# A minibinder on the charged helical face of RecX

The binder covered a largely helical surface of the regulatory protein RecX, rich in lysine and arginine and interrupted by a few glutamates and tyrosines. The structures and the effects on binding described here are all computed predictions, not measurements, and may be mistaken.

RecX sequence: MPPLYTLKEAQHKIEQYCAYQERCHEEVVTKLRGMHLESQEIDQLIVHLIEQNFLNEARFACSFARGKHRIKHWGKIRITNELKMRNINNTLIALALKEISAEEYSETFNALAERNWQSITEKNALKKRKKFCDYMLRRGFESNLIYDKVKELEYGNADEAVFL

Starting 78-residue minibinder: MSKYEVDFDKFDIIKFKELQRDLAEAVENGEDTAEEVKESINFLKFVLPDGDDKYDNIDEKGILEIFEEIYGKYLKKQ

Modelled complex:
Amino acid sequence: MPPLYTLKEAQHKIEQYCAYQERCHEEVVTKLRGMHLESQEIDQLIVHLIEQNFLNEARFACSFARGKHRIKHWGKIRITNELKMRNINNTLIALALKEISAEEYSETFNALAERNWQSITEKNALKKRKKFCDYMLRRGFESNLIYDKVKELEYGNADEAVFL
Amino acid sequence: MSKYEVDFDKFDIIKFKELQRDLAEAVENGEDTAEEVKESINFLKFVLPDGDDKYDNIDEKGILEIFEEIYGKYLKKQ
């Protein structure tokens, strides 16, 4: 397919694309290929973006981890897997996960878990446990945290009944 | 005749597929969809120039149908 834009036009558009939001290498390459640029032109623009600090994979990974945890309440397993799908290396993933303090992670986990547990209308205890665990696993939280939380939530129900 | 005039300069395929997957997953599993719906509507308003009030009453199924139509147009443009 013929290119949609001159190289200068494509440079301007890709700069705006990066300025709008933090981008990873994969996102930029995908966008440039959608402009029907050849590989050498893409490589040239990638170098330009890196040199001008429009494109920074560490900055992207850190922003991604912060945003997904604070807004979407994703656990670290899901954040890690999503960054891997974007070809972010393990060193940068480890750095990005440090954006989420242990205190912040615990607070988000507990609030989400308690809200989800209380929203489940299932009366069968085993089915309720399964719905909760499946939900928290899909959110990307660690299975050991989830299982320990189930024990706490089920014990709290027993304590509540004793008080009443 | 297409109902949706997509601004493909604003269209981010990676963000689109993330939204489509997240909303479809929440619907399939019977989970709360409020945040996914909100994000999806914001995306549609961003890429569809005249999308203001069209989305006031749209549900999850309607959003997913629009997403399928938009994706078809994206693929045709490739």

The binder's N-terminal loop lay against RecX Lys13, Tyr17, Arg23 and Lys31. Helix 1 presented Glu18, Asp22 and Glu25 to the target's Lys68, Lys72, Arg78 and Arg86. The end of that helix and the following loop met RecX Tyr135 and Arg138, while helix 2 reached RecX Lys72 and Arg139. Each variant was made from, and compared with, the best design at the time, called the baseline.

## Helix 1 and its flanking contacts

The D12V/D22N variant scored far below the starting design. In the binder's loop, Asp12 had hydrogen-bonded to RecX Tyr17 and paired with Arg23, although it sat near the target's Glu27. On helix 1, Asp22 had formed salt bridges with RecX Lys72 and Arg78. The variant could not be placed reliably on the target, and because two carboxylates went at once, neither substitution could be blamed alone.

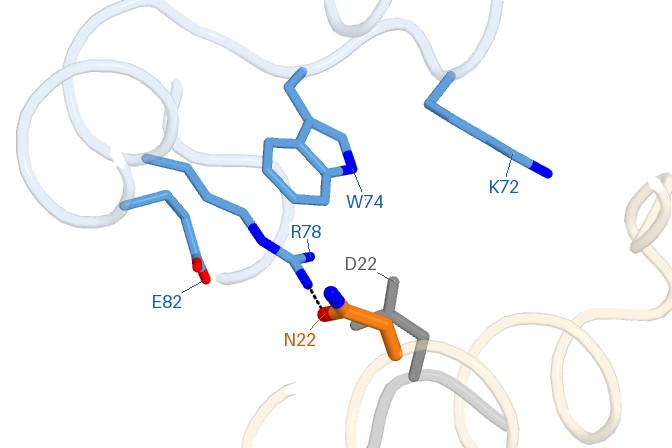
D22N is shown beside RecX Lys72, Trp74, Arg78 and Glu82, with the old side chain gray, the new one orange and target residues blue. Here and below, any dashes link polar atoms that lie close in one sampled model; the text follows the consensus of the predictions, so the two can differ.

K15R/F46Y gave a better predicted binder and became the baseline. On helix 1, Arg15 remained near the like charge of RecX Lys68, as the lysine had been. On helix 2, Phe46 had only grazed RecX Tyr20, whereas Tyr46 rested against it. The fuller aromatic contact was a plausible source of the gain, but the substitutions were not tried separately.

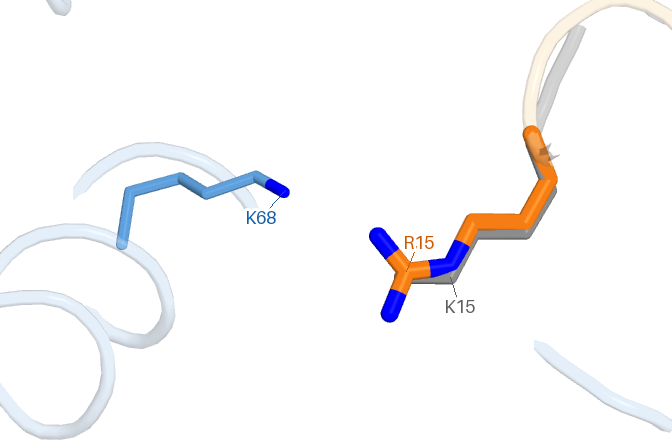
K15R is shown next to RecX Lys68.

With R21L, predicted binding was much weaker. The binder's Arg21, on helix 1, had formed a salt bridge with RecX Glu82 despite lying near RecX Arg78. Leucine could offer no such pairing, and no dependable binding arrangement emerged, suggesting that the bridge outweighed the nearby repulsion.

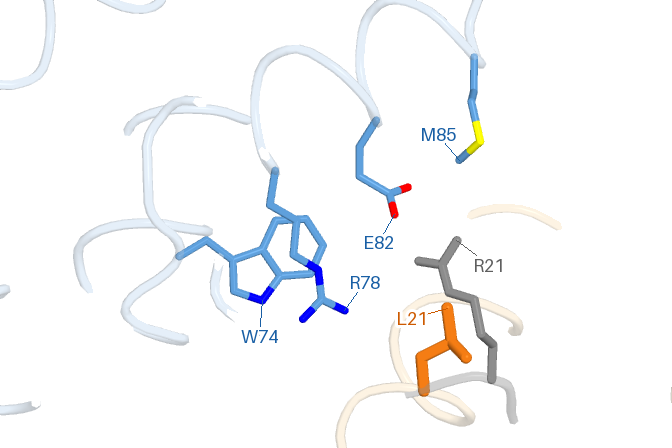
R21L is shown among RecX Trp74, Arg78, Glu82 and Met85.

Predicted affinity fell sharply with E18R. The binder's Glu18 had bridged RecX Lys68 and Arg86, with the target's Glu82 nearby. The variant's position on the target was uncertain, but a positive side chain between those two bases would presumably have turned attraction into repulsion.

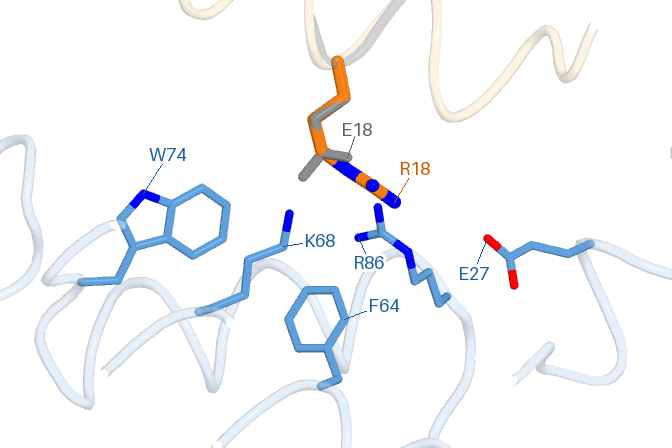
E18R, laid onto the earlier design's pose, is shown with RecX Lys68, Trp74 and Arg86.

N29Y, at the end of helix 1, was predicted to bind more tightly and was carried forward. Both asparagine and tyrosine lay against RecX Arg138. The partner was unchanged, so the gain may have come from the broader surface that a ring offers to arginine's long side chain.

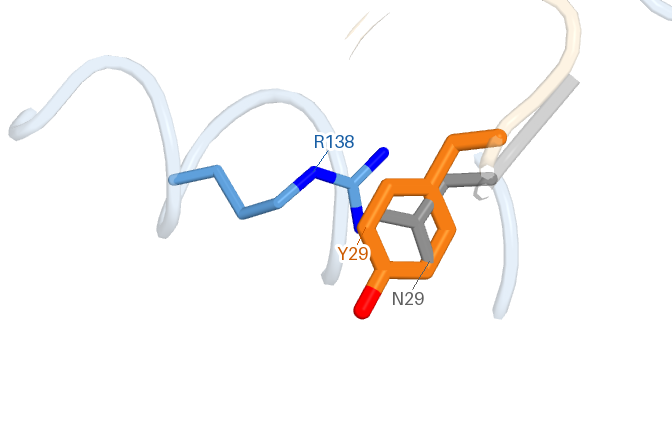
N29Y is shown against RecX Arg138.

E18P produced a far poorer predicted binder. The salt bridges to RecX Lys68 and Arg86 gave way to a glancing contact with Arg86. The binder's loop also lost the backbone hydrogen bond from Phe8 to RecX Lys31 and the packing of Asp9 against RecX Lys13. Binder Ile14 now met RecX Thr30, and binder Arg15 lay near the target's Arg23 instead of Lys68. Besides removing the charge, proline may have distorted the helix.

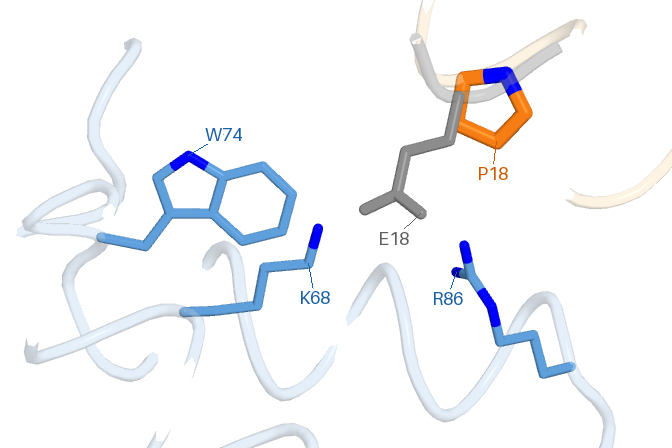
E18P is shown with RecX Lys68, Trp74 and Arg86.

R21L was then tried on the baseline containing Tyr29, and it scored far below that design. Leucine lost the bridge to RecX Glu82 and found no lasting partner. Although binder Asp22 gained a salt bridge to RecX Lys72, the same Phe8 and Asp9 contacts disappeared, and binder Ile14 left RecX Glu26. Arg21 therefore seemed to help seat the binder well beyond its own site.

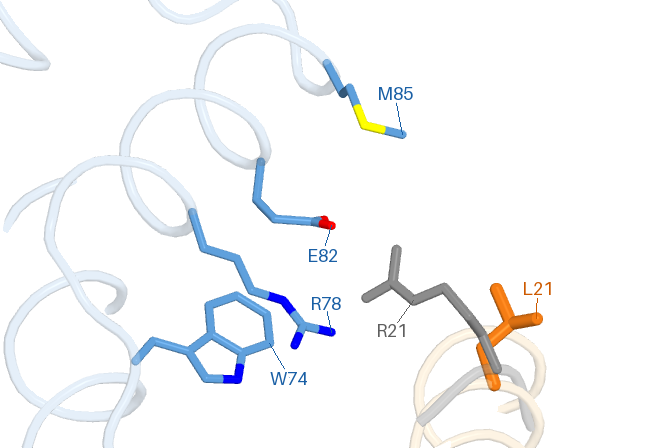
R21L is shown near RecX Trp74, Arg78, Glu82 and Met85.

## The N-terminal loop

Predicted affinity rose with D12N, which joined the baseline. Asp12 had paired with RecX Arg23 and hydrogen-bonded to Tyr17, at the price of lying near the target's Glu27. Asn12 gave up the salt bridge but packed against Glu27 and hydrogen-bonded to it. Nearby, binder Asp9 lost its hydrogen bond to RecX Tyr5 and its packing against Lys13. An amide keeps roughly aspartate's shape while adding a hydrogen-bond donor, and turning a repelling neighbor into a partner apparently outweighed the losses.

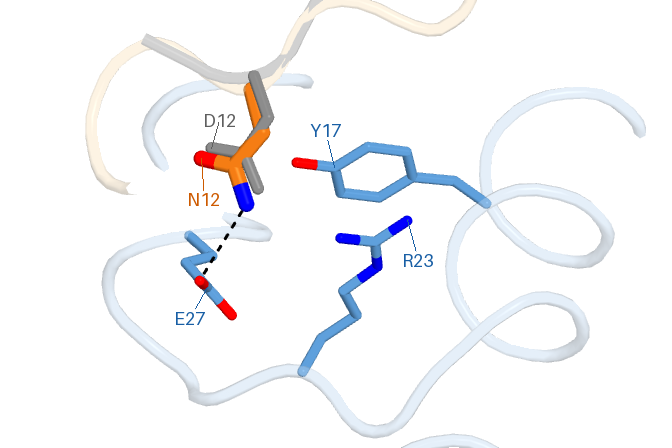
D12N is shown with RecX Tyr17, Arg23 and Glu27.

## The two helices and their connecting loop

Y29L scored about level with the baseline, so tyrosine stayed. Leucine leaned on RecX Arg138 as the ring had, and binder Asp9 regained its packing against RecX Lys13. This suggested that position 29 benefited from nonpolar bulk without needing an aromatic ring.

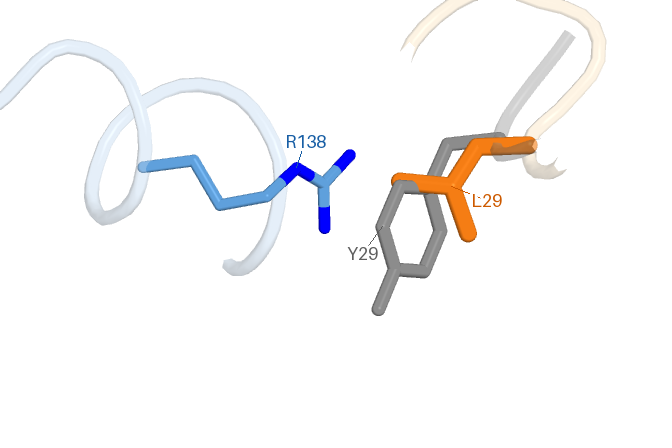
Y29L is shown beside RecX Arg138.

The E31D variant was a better predicted binder and became the new baseline. In the connecting loop, both acids lay against RecX Tyr135 and formed a salt bridge with Arg138. Binder Asp9 also recovered its packing against RecX Lys13, but that had happened with Y29L without a gain. The shorter acid may have fitted more comfortably, though the contacts did not explain the improvement.

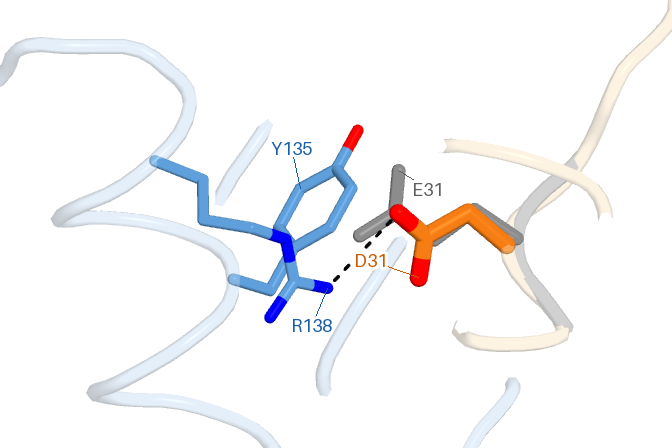
E31D is shown with RecX Tyr135 and Arg138.

Back on helix 1, E18L was predicted to bind far more weakly. Leucine suits a helix but could not replace the salt bridges to RecX Lys68 and Arg86, and the complex could not be modelled with confidence. Losing the carboxylate thus appeared costly even without charge reversal or a proline.

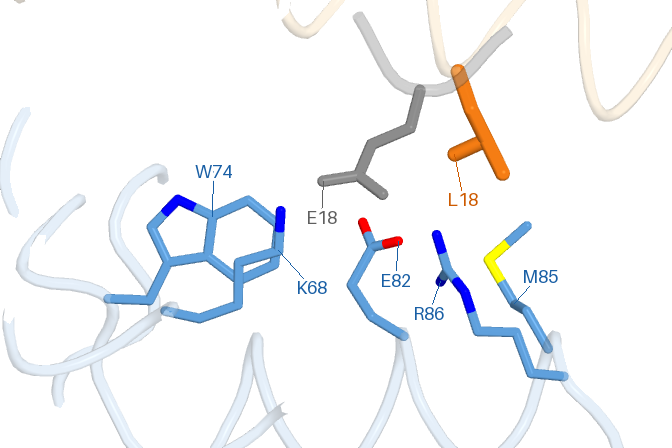
E18L is shown among RecX Lys68, Trp74, Glu82, Met85 and Arg86.

E36K, on helix 2, made predicted binding much weaker. In the baseline, Glu36 bridged RecX Lys72 and Arg139, whereas the lysine made no consistent contact. Binder Asp32 and Glu35 picked up salt bridges to Arg139, and Asp32 hydrogen-bonded to RecX Tyr135. These gains evidently did not make up for an acid that engaged both bases.

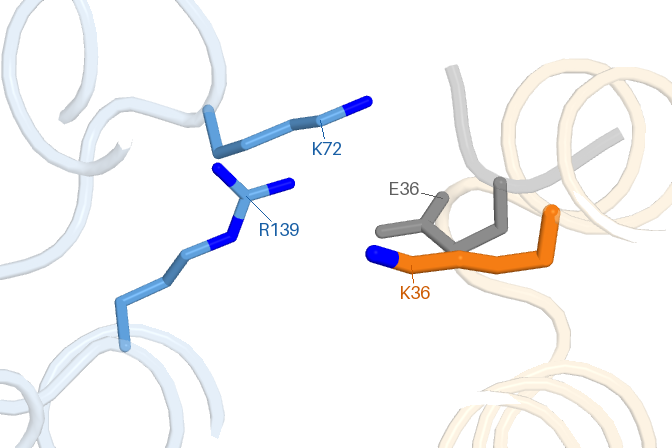
E36K is shown with RecX Lys72 and Arg139.

Y29E scored far below the baseline. Glutamate kept the packing against RecX Arg138 and even added a salt bridge to it, so the local contacts did not account for the drop. Lost nonpolar surface would fit the ranking of tyrosine and leucine above asparagine and glutamate. Binder Asp22 also came near the like charge of RecX Glu82, which may have contributed.

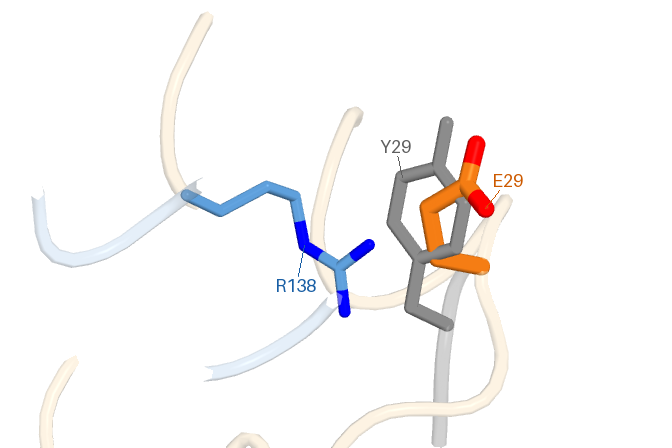
Y29E is shown next to RecX Arg138.

With D31F, predicted affinity fell steeply. Phenylalanine lay against RecX Ile120, Lys131 and Tyr135 but gave up the salt bridge to Arg138. Binder Asp32 gained contacts with RecX Tyr135 and Arg139, while binder Glu36 lost its bridge to Arg139. The extra packing was apparently a poor exchange for the original charge pairs.

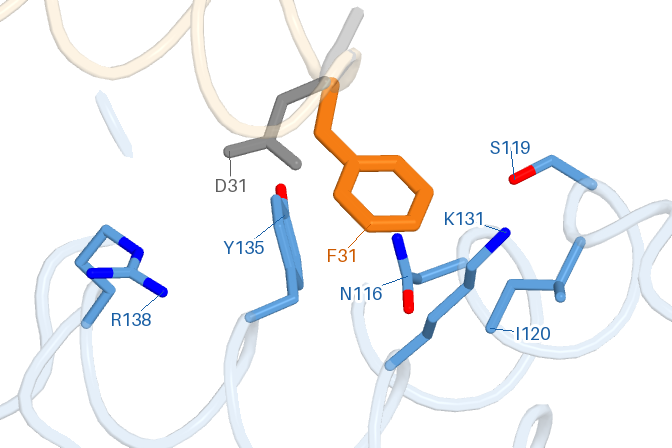
D31F is shown among RecX Ile120, Lys131, Tyr135 and Arg138.

The helix 1 pair R15G/E18Q gave a much poorer predicted binder. Gly15 removed the positive charge near RecX Lys68 and only brushed Arg86. Gln18 rested on RecX Trp74 and hydrogen-bonded to Arg86, but both salt bridges were gone. Elsewhere, binder Glu39 gained a bridge to RecX Lys68, while binder Glu36 lost its bridge to RecX Lys72 and binder Asn12 lost a hydrogen bond it made to RecX Tyr17 in this baseline. The result matched the other replacements of Glu18, although glycine could also have destabilized the helix.

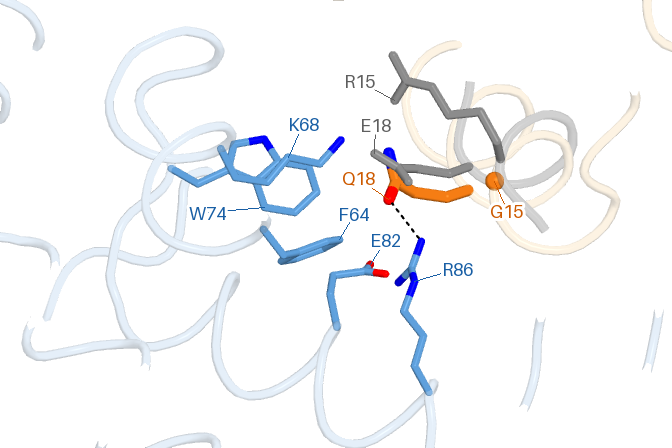
R15G/E18Q is shown with RecX Phe64, Lys68, Trp74, Glu82 and Arg86.

## The whole interface

The best design carried D12N/K15R/N29Y/E31D/F46Y. It scored far above the starting design, and its interface was predicted with confidence.

Final sequence: MSKYEVDFDKFNIIRFKELQRDLAEAVEYGDDTAEEVKESINFLKYVLPDGDDKYDNIDEKGILEIFEEIYGKYLKKQ

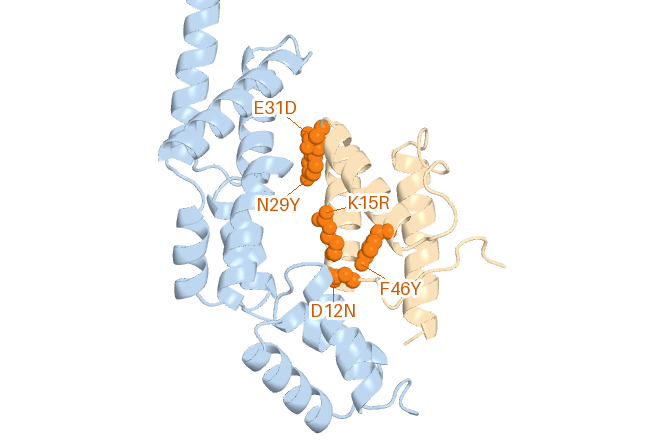
The final complex is shown with RecX pale blue, the binder pale orange and the side chains that differ from the start as orange spheres.

The predictions favored a binder that met RecX's basic surface with well-placed acids: Glu18 between the target's Lys68 and Arg86, Glu36 between its Lys72 and Arg139, and the short Asp31 beside its Arg138. Binder Asp22, Glu25 and Glu39 added salt bridges, though none was tested alone. The target's own acids called for different partners, with binder Arg21 facing RecX Glu82 and the neutral binder Asn12 facing RecX Glu27.

At binder position 29, the predictions preferred a bulky uncharged residue, tyrosine or leucine, and they favored Tyr46 and Arg15 as a pair. The changes to avoid were neutralizing or reversing the acids at 18, 31 and 36, replacing Arg21 with leucine, and putting glutamate at 29, even though it offered another salt bridge.